Interviewer: The binder covers a surface of a YceI family protein from Propionibacteriales, where a hydrophobic patch lies beside a helix rich in charged residues.

The target sequence is MTTGSASPIDVPAAGRYRIDPQQSTVSYSGRHMFGLGVVHATFMISSGELFVADPPTASTATVVIAADSFASGNARRDKDVSAASLLDVATYPTITFASDGLRPDGERWVLSGTVTAHGTTVPVEVMIDRVMQEGDGIRLHARAEHLDRYDFGISKSKGMVGRYLDLDFDIFARPV

The starting minibinder, 64 residues long, is MESEEEKRARLVRRMKELLLEWKAAGRNDDLAADMFREMEASDGMLDDMDDEAVEEIEEWARQQ

Folding the sequences together gives this model.
């Protein structure tokens, strides 16, 4: 049964795709100041790959994020976030994601996997809500909501830095 | 000498005062960074802010 709407997910041609860090954005949002404020920032992707399988549910993704790339527009905040009491980028220079499953959920897809940050690996679910062809590549939008930084052992500055955060992914990937 | 209960109450009060000052200053980003520095540099304030104190301040903040 169709209502005349195009699907937000256009399954791409099977194959391997390399994420283009320069055309991709990881956006962070989290509350601070005991919930009275919101911080918006970005991270840079260092590298990543998508494998689009047939069937699509066998597809996989890996992403490497530069932990020292947090950029909120405030240099003092960015330095504090990178420091030993929070991300500790000197010890843990990367944040990584590796998928372990992909399943449909209505008009969206859920990509399950793990994030490793601050030396701790935590299972996460990433909601993919848009996939489209852009040139010969893939443009993909996904979200990971309500991530708990305490699960990663990043528990300093309680209240001043909120416990939960959201990540938003705008990913462009080219065929290899 | 301040009891642990008195210290907790003092820290909660101080944080509420700072948050009101920050809000009155237009929620200035640089002031927020200064407050973060003050909390991190003050071993007593940073180390003594437990989950219960954080929850009290957050609940209070929702009413502001």
């Amino acid at each position: 049964m169709t209502t005349g709407s195009a699907s937000p997910i256009d399954v791409p041609a099977a194959g391997r795709y390399r994420i283009d860090p320069q055309q991709s954005t990881v956006s962070y949002s989290g509350r601070h100041m005991f919930g009275l404020g919101v911080v918006h920032a970005t991270f840079m992707i260092s590298s990543g790959e998508l494998f689009v399988a047939d069937p699509p549910t066998a597809s996989t993704a890996t992403v490497v994020i530069a932990a020292d790339s947090f950029a909120s527009g405030n240099a003092r905040r960015d330095k504090d976030v990178s420091a030993a009491s929070l991300l500790d980028v000197a010890t843990y220079p990367t944040i990584t994601f590796a998928s372990d499953g992909l399943r449909p959920d209505g008009e969206r897809w859920v990509l399950s996997g793990t994030v490793t940050a601050h030396g701790t690996t935590v299972p996460v679910e990433v909601m993919i809500d848009r996939v489209m062809q852009e040139g010969d590549g893939i443009r993909l939008h996904a979200r990971a909501e309500h991530l708990d930084r305490y699960d990663f052992g990043i528990s300093k500055s309680k209240g001043m830095v909120g416990r939960y955060l959201d990540l938003d992914f705008d990913i462009f990937a080219r065929p290899v | 000498m301040e009891s642990e209960e008195e210290k907790r109450a003092r820290l909660v009060r101080r944080m509420k005062e700072l948050l009101l000052e920050w809000k009155a200053a237009g929620r200035n980003d640089d002031l927020a960074a200064d407050m973060f520095r003050e909390m991190e540099a003050s071993d007593g304030m940073l180390d003594d802010m437990d989950d219960e104190a954080v929850e009290e301040i957050e609940e209070w903040a929702r009413q502001q």

How do they meet?

Designer: The structures and every change in binding here are predictions, not measurements. Binder helices 1 and 3 gather around the target's M33, F34 and L36. Binder helix 2 spans the target's M33 and M160 and its polar N74, R76, R77 and D80. Each variant is compared with the parent sequence, meaning the best design so far.

Interviewer: Does L19→T reduce the binder's affinity for the target?

Designer: No, predicted affinity stays about the same, and the parent sequence is retained. L19 in helix 1 nestles against the target's M33, F34 and L36, which the smaller threonine only grazes. Contacts also shift elsewhere, with binder F36 reaching target L86, and that may compensate.

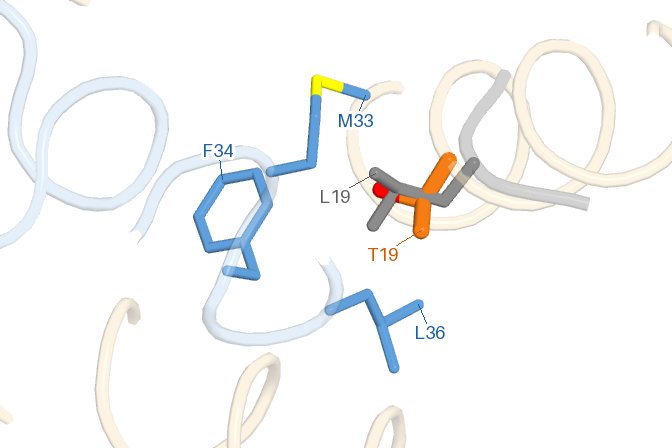
L19→T beside target M33, F34 and L36, with the old side chain gray, the new one orange and target residues blue. In every panel, a dashed line is a polar contact in that particular model; the description keeps to bonds found in a majority of the models.

Interviewer: What is the impact of M15→I on binding strength?

Designer: Predicted strength increases, so I15 enters the parent sequence. This helix 1 position keeps target F34 but gives up M160. Meanwhile, binder D29 gains a hydrogen bond to target N74, and binder D30 a salt bridge to target R76. The branched side chain may seat the helices better.

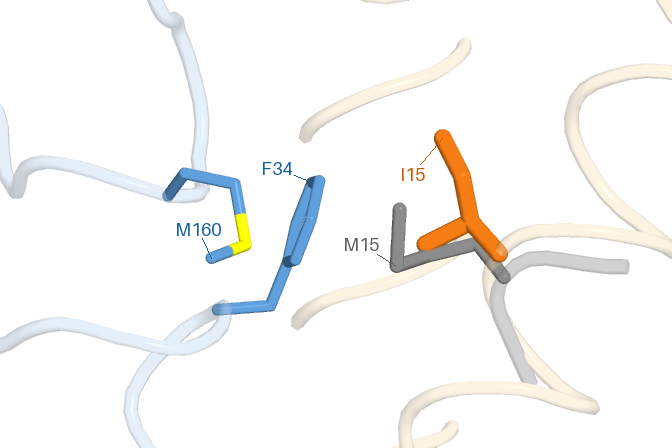
M15→I with target F34 and M160.

Interviewer: D34→H/R37→K: keep or toss?

Designer: Toss; modelled binding worsens. In helix 2, D34 loses its salt bridge to target R76, and R37 its bridge to target D80. The lysine instead sits near the like-charged R76. Poorer charge pairing is a plausible cause, though neither substitution can be blamed alone.

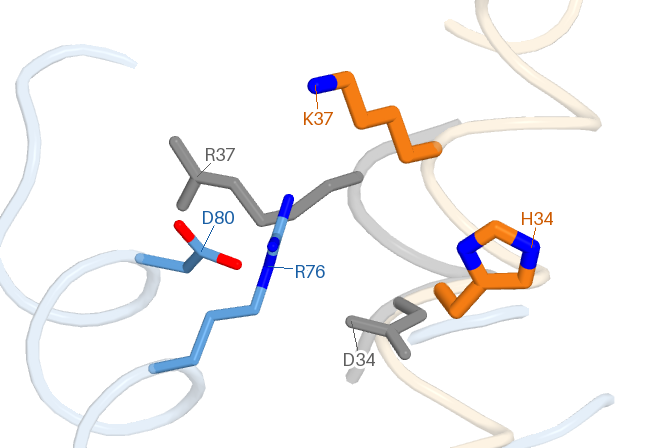
D34→H/R37→K with target R76 and D80.

Interviewer: If A32→V were made, would binding suffer?

Designer: Yes, it is expected to. Either residue at this helix 2 position touches target M33, and binder M35 even gains contact with it, so the contacts don't explain the decline. There may be too little room for valine.

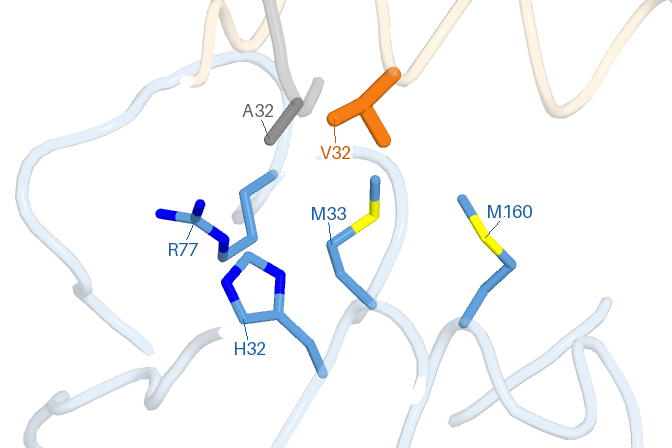
A32→V among target H32, M33, R77 and M160.

Interviewer: Does W22→L favour or disfavour binding?

Designer: It disfavours predicted binding. The tryptophan in helix 1 spans target M33 and L36, whereas leucine reaches only M33. Binder D29 also loses its hydrogen bond to target N74. Being hydrophobic seems insufficient without the reach of a ring.

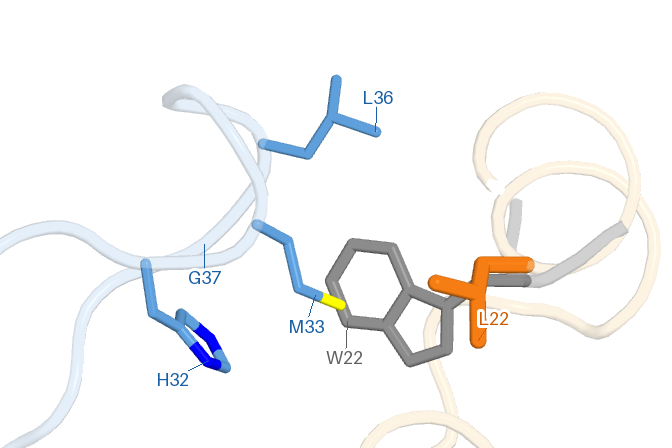
W22→L near target H32, M33, L36 and G37.

Interviewer: Is complex formation favoured or disfavoured by A32→D?

Designer: Strongly disfavoured, by prediction. Aspartate keeps contact with target M33 and adds a salt bridge to R77, but binder D30 loses its links to target R76. Burying a charge beside methionine probably costs more than the bridge returns. Together with valine, this suggests a site suited to something very small.

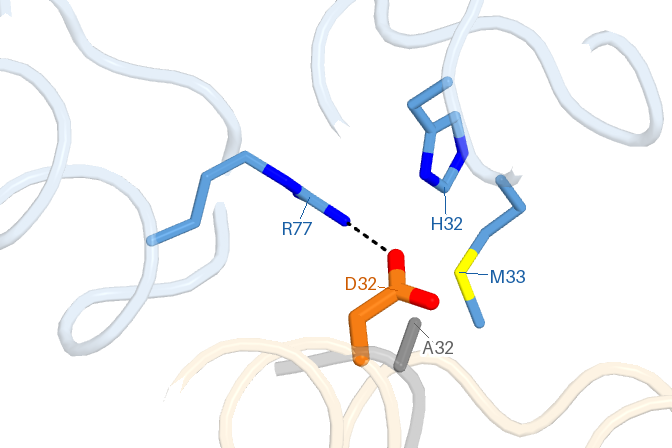
A32→D with target H32, M33 and R77.

Interviewer: Does L19→Y/R37→Y reduce affinity?

Designer: Yes, predicted affinity falls sharply. The binder can no longer be placed reliably, so its new contacts are unknown. Tyrosine might crowd the hydrophobic patch that L19 meets, and it cannot replace R37's salt bridge to target D80, but these effects can't be separated.

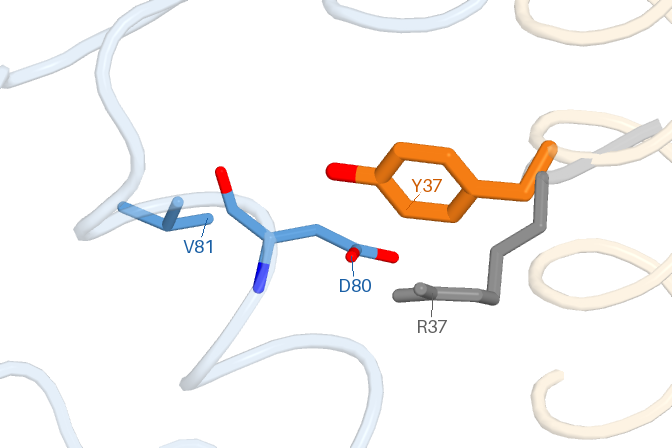
R37→Y near target D80 and V81, with the variant overlaid on the parent's pose.

Interviewer: How does W22→Q/R37→T affect binding strength?

Designer: Computed strength decreases greatly, and the bound arrangement is again uncertain. The pair removes both the ring lying against target M33 and L36 and the charge paired with target D80. Either loss could contribute.

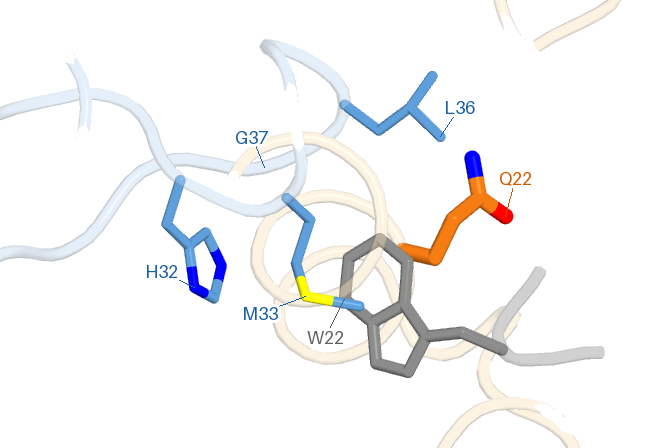
W22→Q near target H32, M33, L36 and G37, with the variant overlaid on the parent's pose.

Interviewer: W22→F: keep or toss?

Designer: Keep; predicted binding improves, and F22 joins the parent sequence. Phenylalanine still spans target M33 and L36. Binder M35 now meets target M33, and binder F36 reaches target V161. The smaller ring may preserve coverage while letting its neighbours settle closer.

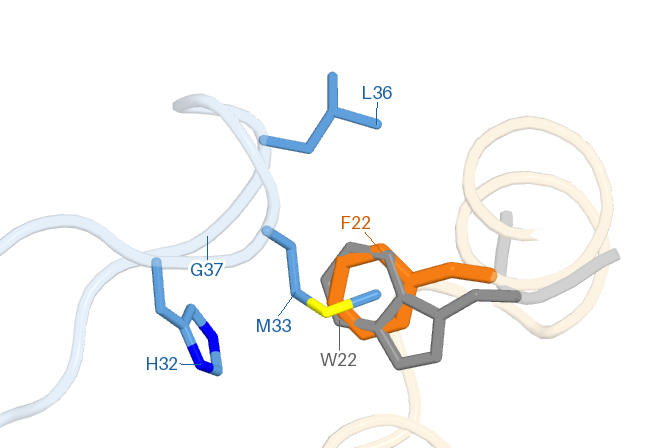
W22→F near target H32, M33, L36 and G37.

Interviewer: Would binding suffer with F22→M?

Designer: Yes, severely in the prediction. Like leucine, methionine touches target M33 but misses L36. The contacts just gained by binder M35 and F36 disappear, as does the bridge from binder R37 to target D80. A flexible chain apparently supports this interface less well than a flat ring.

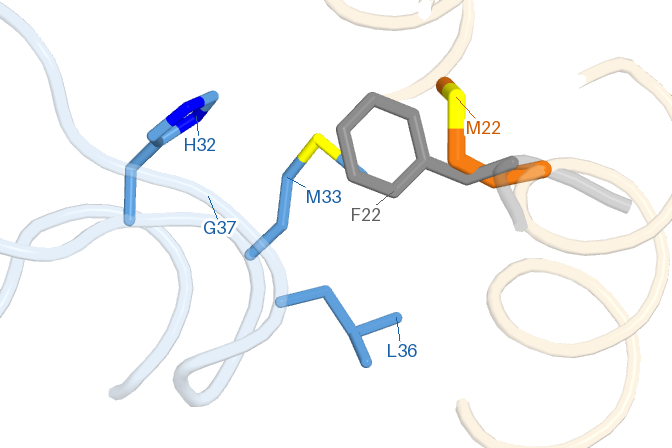
F22→M near target H32, M33, L36 and G37.

Interviewer: Would you say D29→A favours or disfavours binding?

Designer: It heavily disfavours modelled binding. D29 in helix 2 makes a hydrogen bond to target N74 and a salt bridge to R77. Alanine's side chain can do neither, and the variant has no dependable placement. As the only substitution, it points to D29 as a polar anchor.

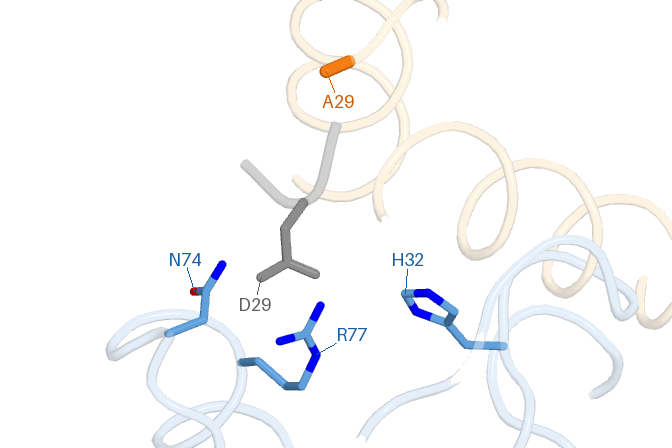
D29→A near target H32, N74 and R77, with the variant overlaid on the parent's pose.

Interviewer: Is complex formation helped or hindered by R27→P?

Designer: Hindered, according to the prediction. From the loop between helices 1 and 2, R27 hydrogen-bonds to the backbone of target L36 and leans against that residue. Proline makes no lasting contact. It has no hydrogen bond donor, and may also constrain the loop.

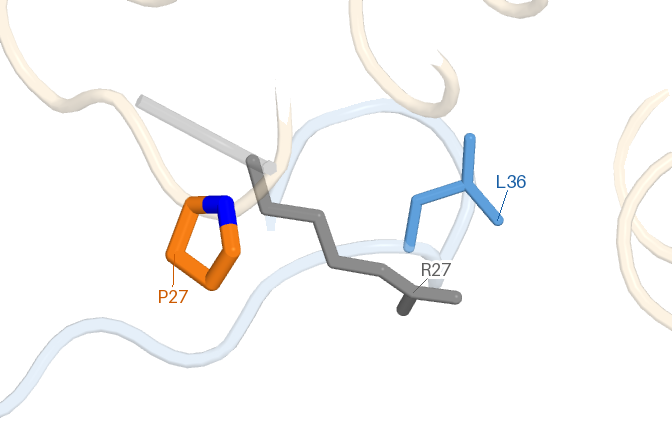
R27→P beside target L36.

Interviewer: Does D30→N/M35→I lower affinity?

Designer: No, it raises predicted affinity, and both helix 2 substitutions pass into the parent sequence. N30 only brushes target R76, losing D30's backbone hydrogen bond. I35 keeps target M33 and adds M160. Binder M49 gains a backbone hydrogen bond to target K158, though some hydrophobic contacts elsewhere lapse. Isoleucine's broader packing may help, but the credit belongs to the pair.

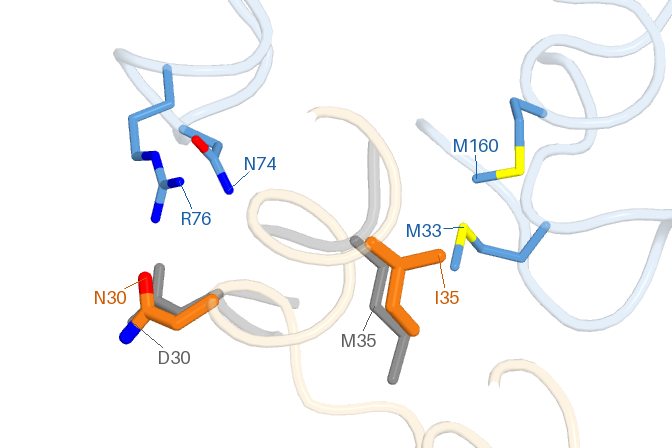
D30→N/M35→I with target M33, N74, R76 and M160.

Interviewer: What does A33→L do to binding strength?

Designer: Computed strength is essentially unaffected, so alanine stays. In helix 2, A33 rests against target R76, and leucine extends to R77 too. Binder D51 also gains a salt bridge to target K158. Extra contacts need not bring a net benefit.

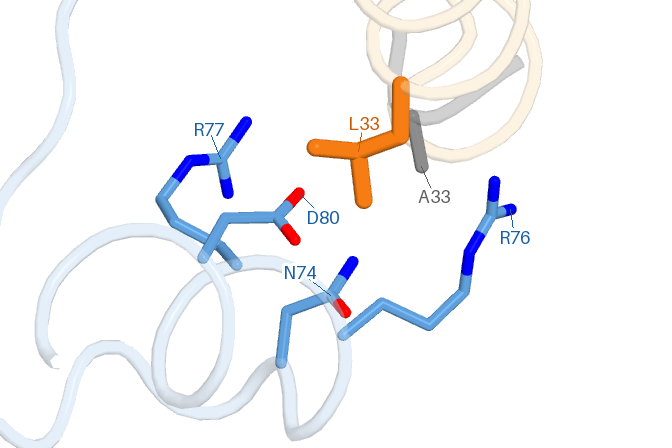
A33→L with target N74, R76, R77 and D80.

Interviewer: A9→E/A33→L: keep or toss, binding-wise?

Designer: Either, since predicted binding is about level; the parent sequence stands. Leucine repeats the same contacts, while position 9 in helix 1 has no consistent target partner as alanine or glutamate. Comparison with A33→L alone suggests that the added charge matters little.

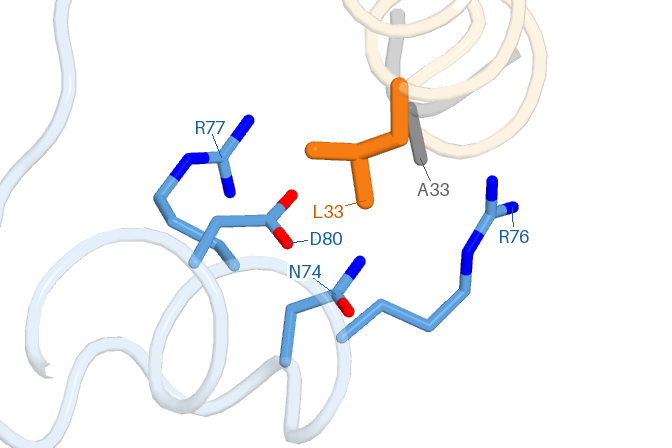
A33→L in the paired variant, with target N74, R76, R77 and D80.

Interviewer: If D43→G were made, would binding suffer?

Designer: No, it is expected to hold steady, and the substitution isn't carried forward. Neither residue at this loop position engages the target persistently, which probably explains the tolerance.

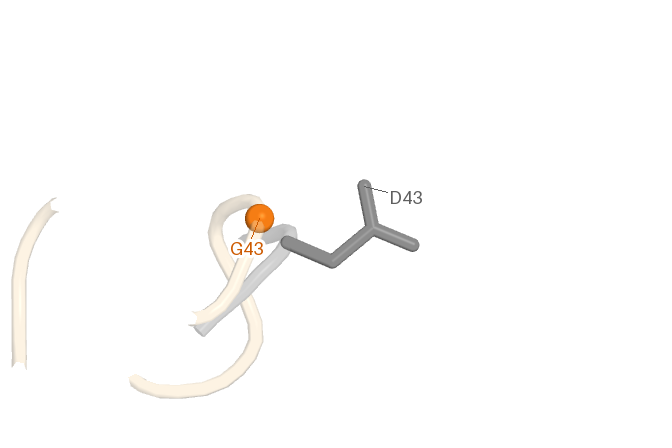
D43→G, with no target residue close enough to be drawn.

Interviewer: Does F36→L/R37→H work for or against binding?

Designer: Strongly against, in the prediction. F36 in helix 2 lies across target D80, S157 and M160, while leucine retains only M160. Histidine loses R37's bridge to target D80 and scarcely reaches R76. Binder D47 also loses its hydrogen bond to the backbone of target S157. Lost packing and lost charge pairing may both count.

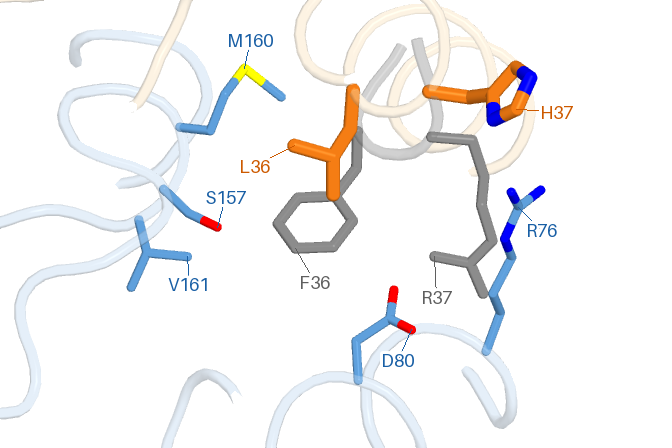
F36→L/R37→H with target R76, D80, S157, M160 and V161.

Interviewer: Is complex formation favoured or disfavoured by R37→H/S42→D?

Designer: Disfavoured, as modelled. Here histidine touches and hydrogen-bonds to target R76 and D80, but the salt bridge is gone. Loop position 42 has no regular target contact before or after. A mostly neutral histidine may be a poorer partner for D80, although an effect of the new aspartate can't be excluded.

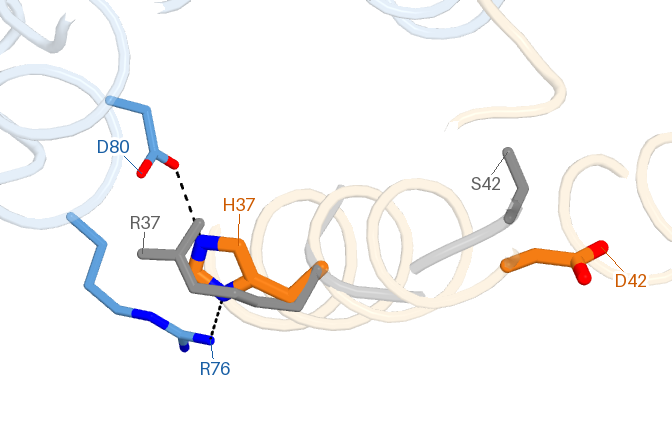
R37→H/S42→D with target R76 and D80.

Interviewer: Which design comes out best overall?

Designer: The one carrying M15→I/W22→F/D30→N/M35→I. It is predicted to bind far better than the starting design, with a confidently modelled interface.

Its sequence is MESEEEKRARLVRRIKELLLEFKAAGRNDNLAADIFREMEASDGMLDDMDDEAVEEIEEWARQQ

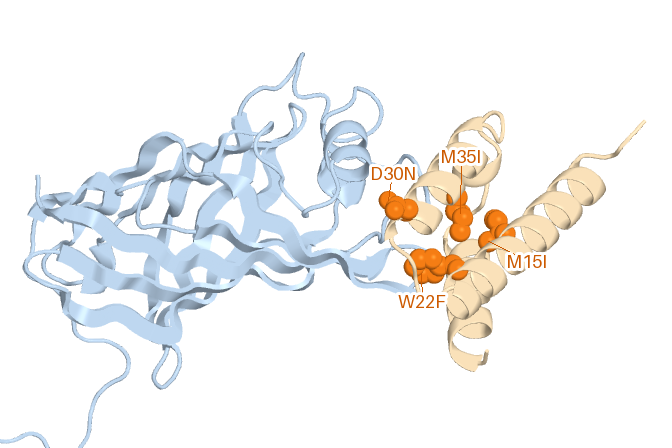
The final complex, with the target pale blue, the binder pale orange and side chains that differ from the start as orange spheres.

Interviewer: What does this target want from a binder?

Designer: The predictions favour a closely fitted hydrophobic face over the target's M33, F34, L36 and M160. The binder supplies it through I15, L19, F22, I35 and F36, with V54 and I57 from helix 3. Position 22 does best with an aromatic ring, phenylalanine ahead of tryptophan, and position 32 with a small alanine.

Along the target's charged helix, they favour complementary partners: binder D29 for target N74 and R77, binder D34 for target R76, and binder R37 for target D80. The case for D29 is the most direct. Every variant replacing R37 fares worse, but each carries another substitution, and D34 and F36 likewise change only in pairs. In the binder's loop, arginine at 27 offers a useful hydrogen bond to the target backbone.

The predictions argue against losing the ring at 22, adding bulk or charge at 32, removing the carboxylate at 29 or putting proline at 27. Positions 9, 33 and 43 tolerate the substitutions tried, as 19 tolerates threonine, with no expected gain in binding.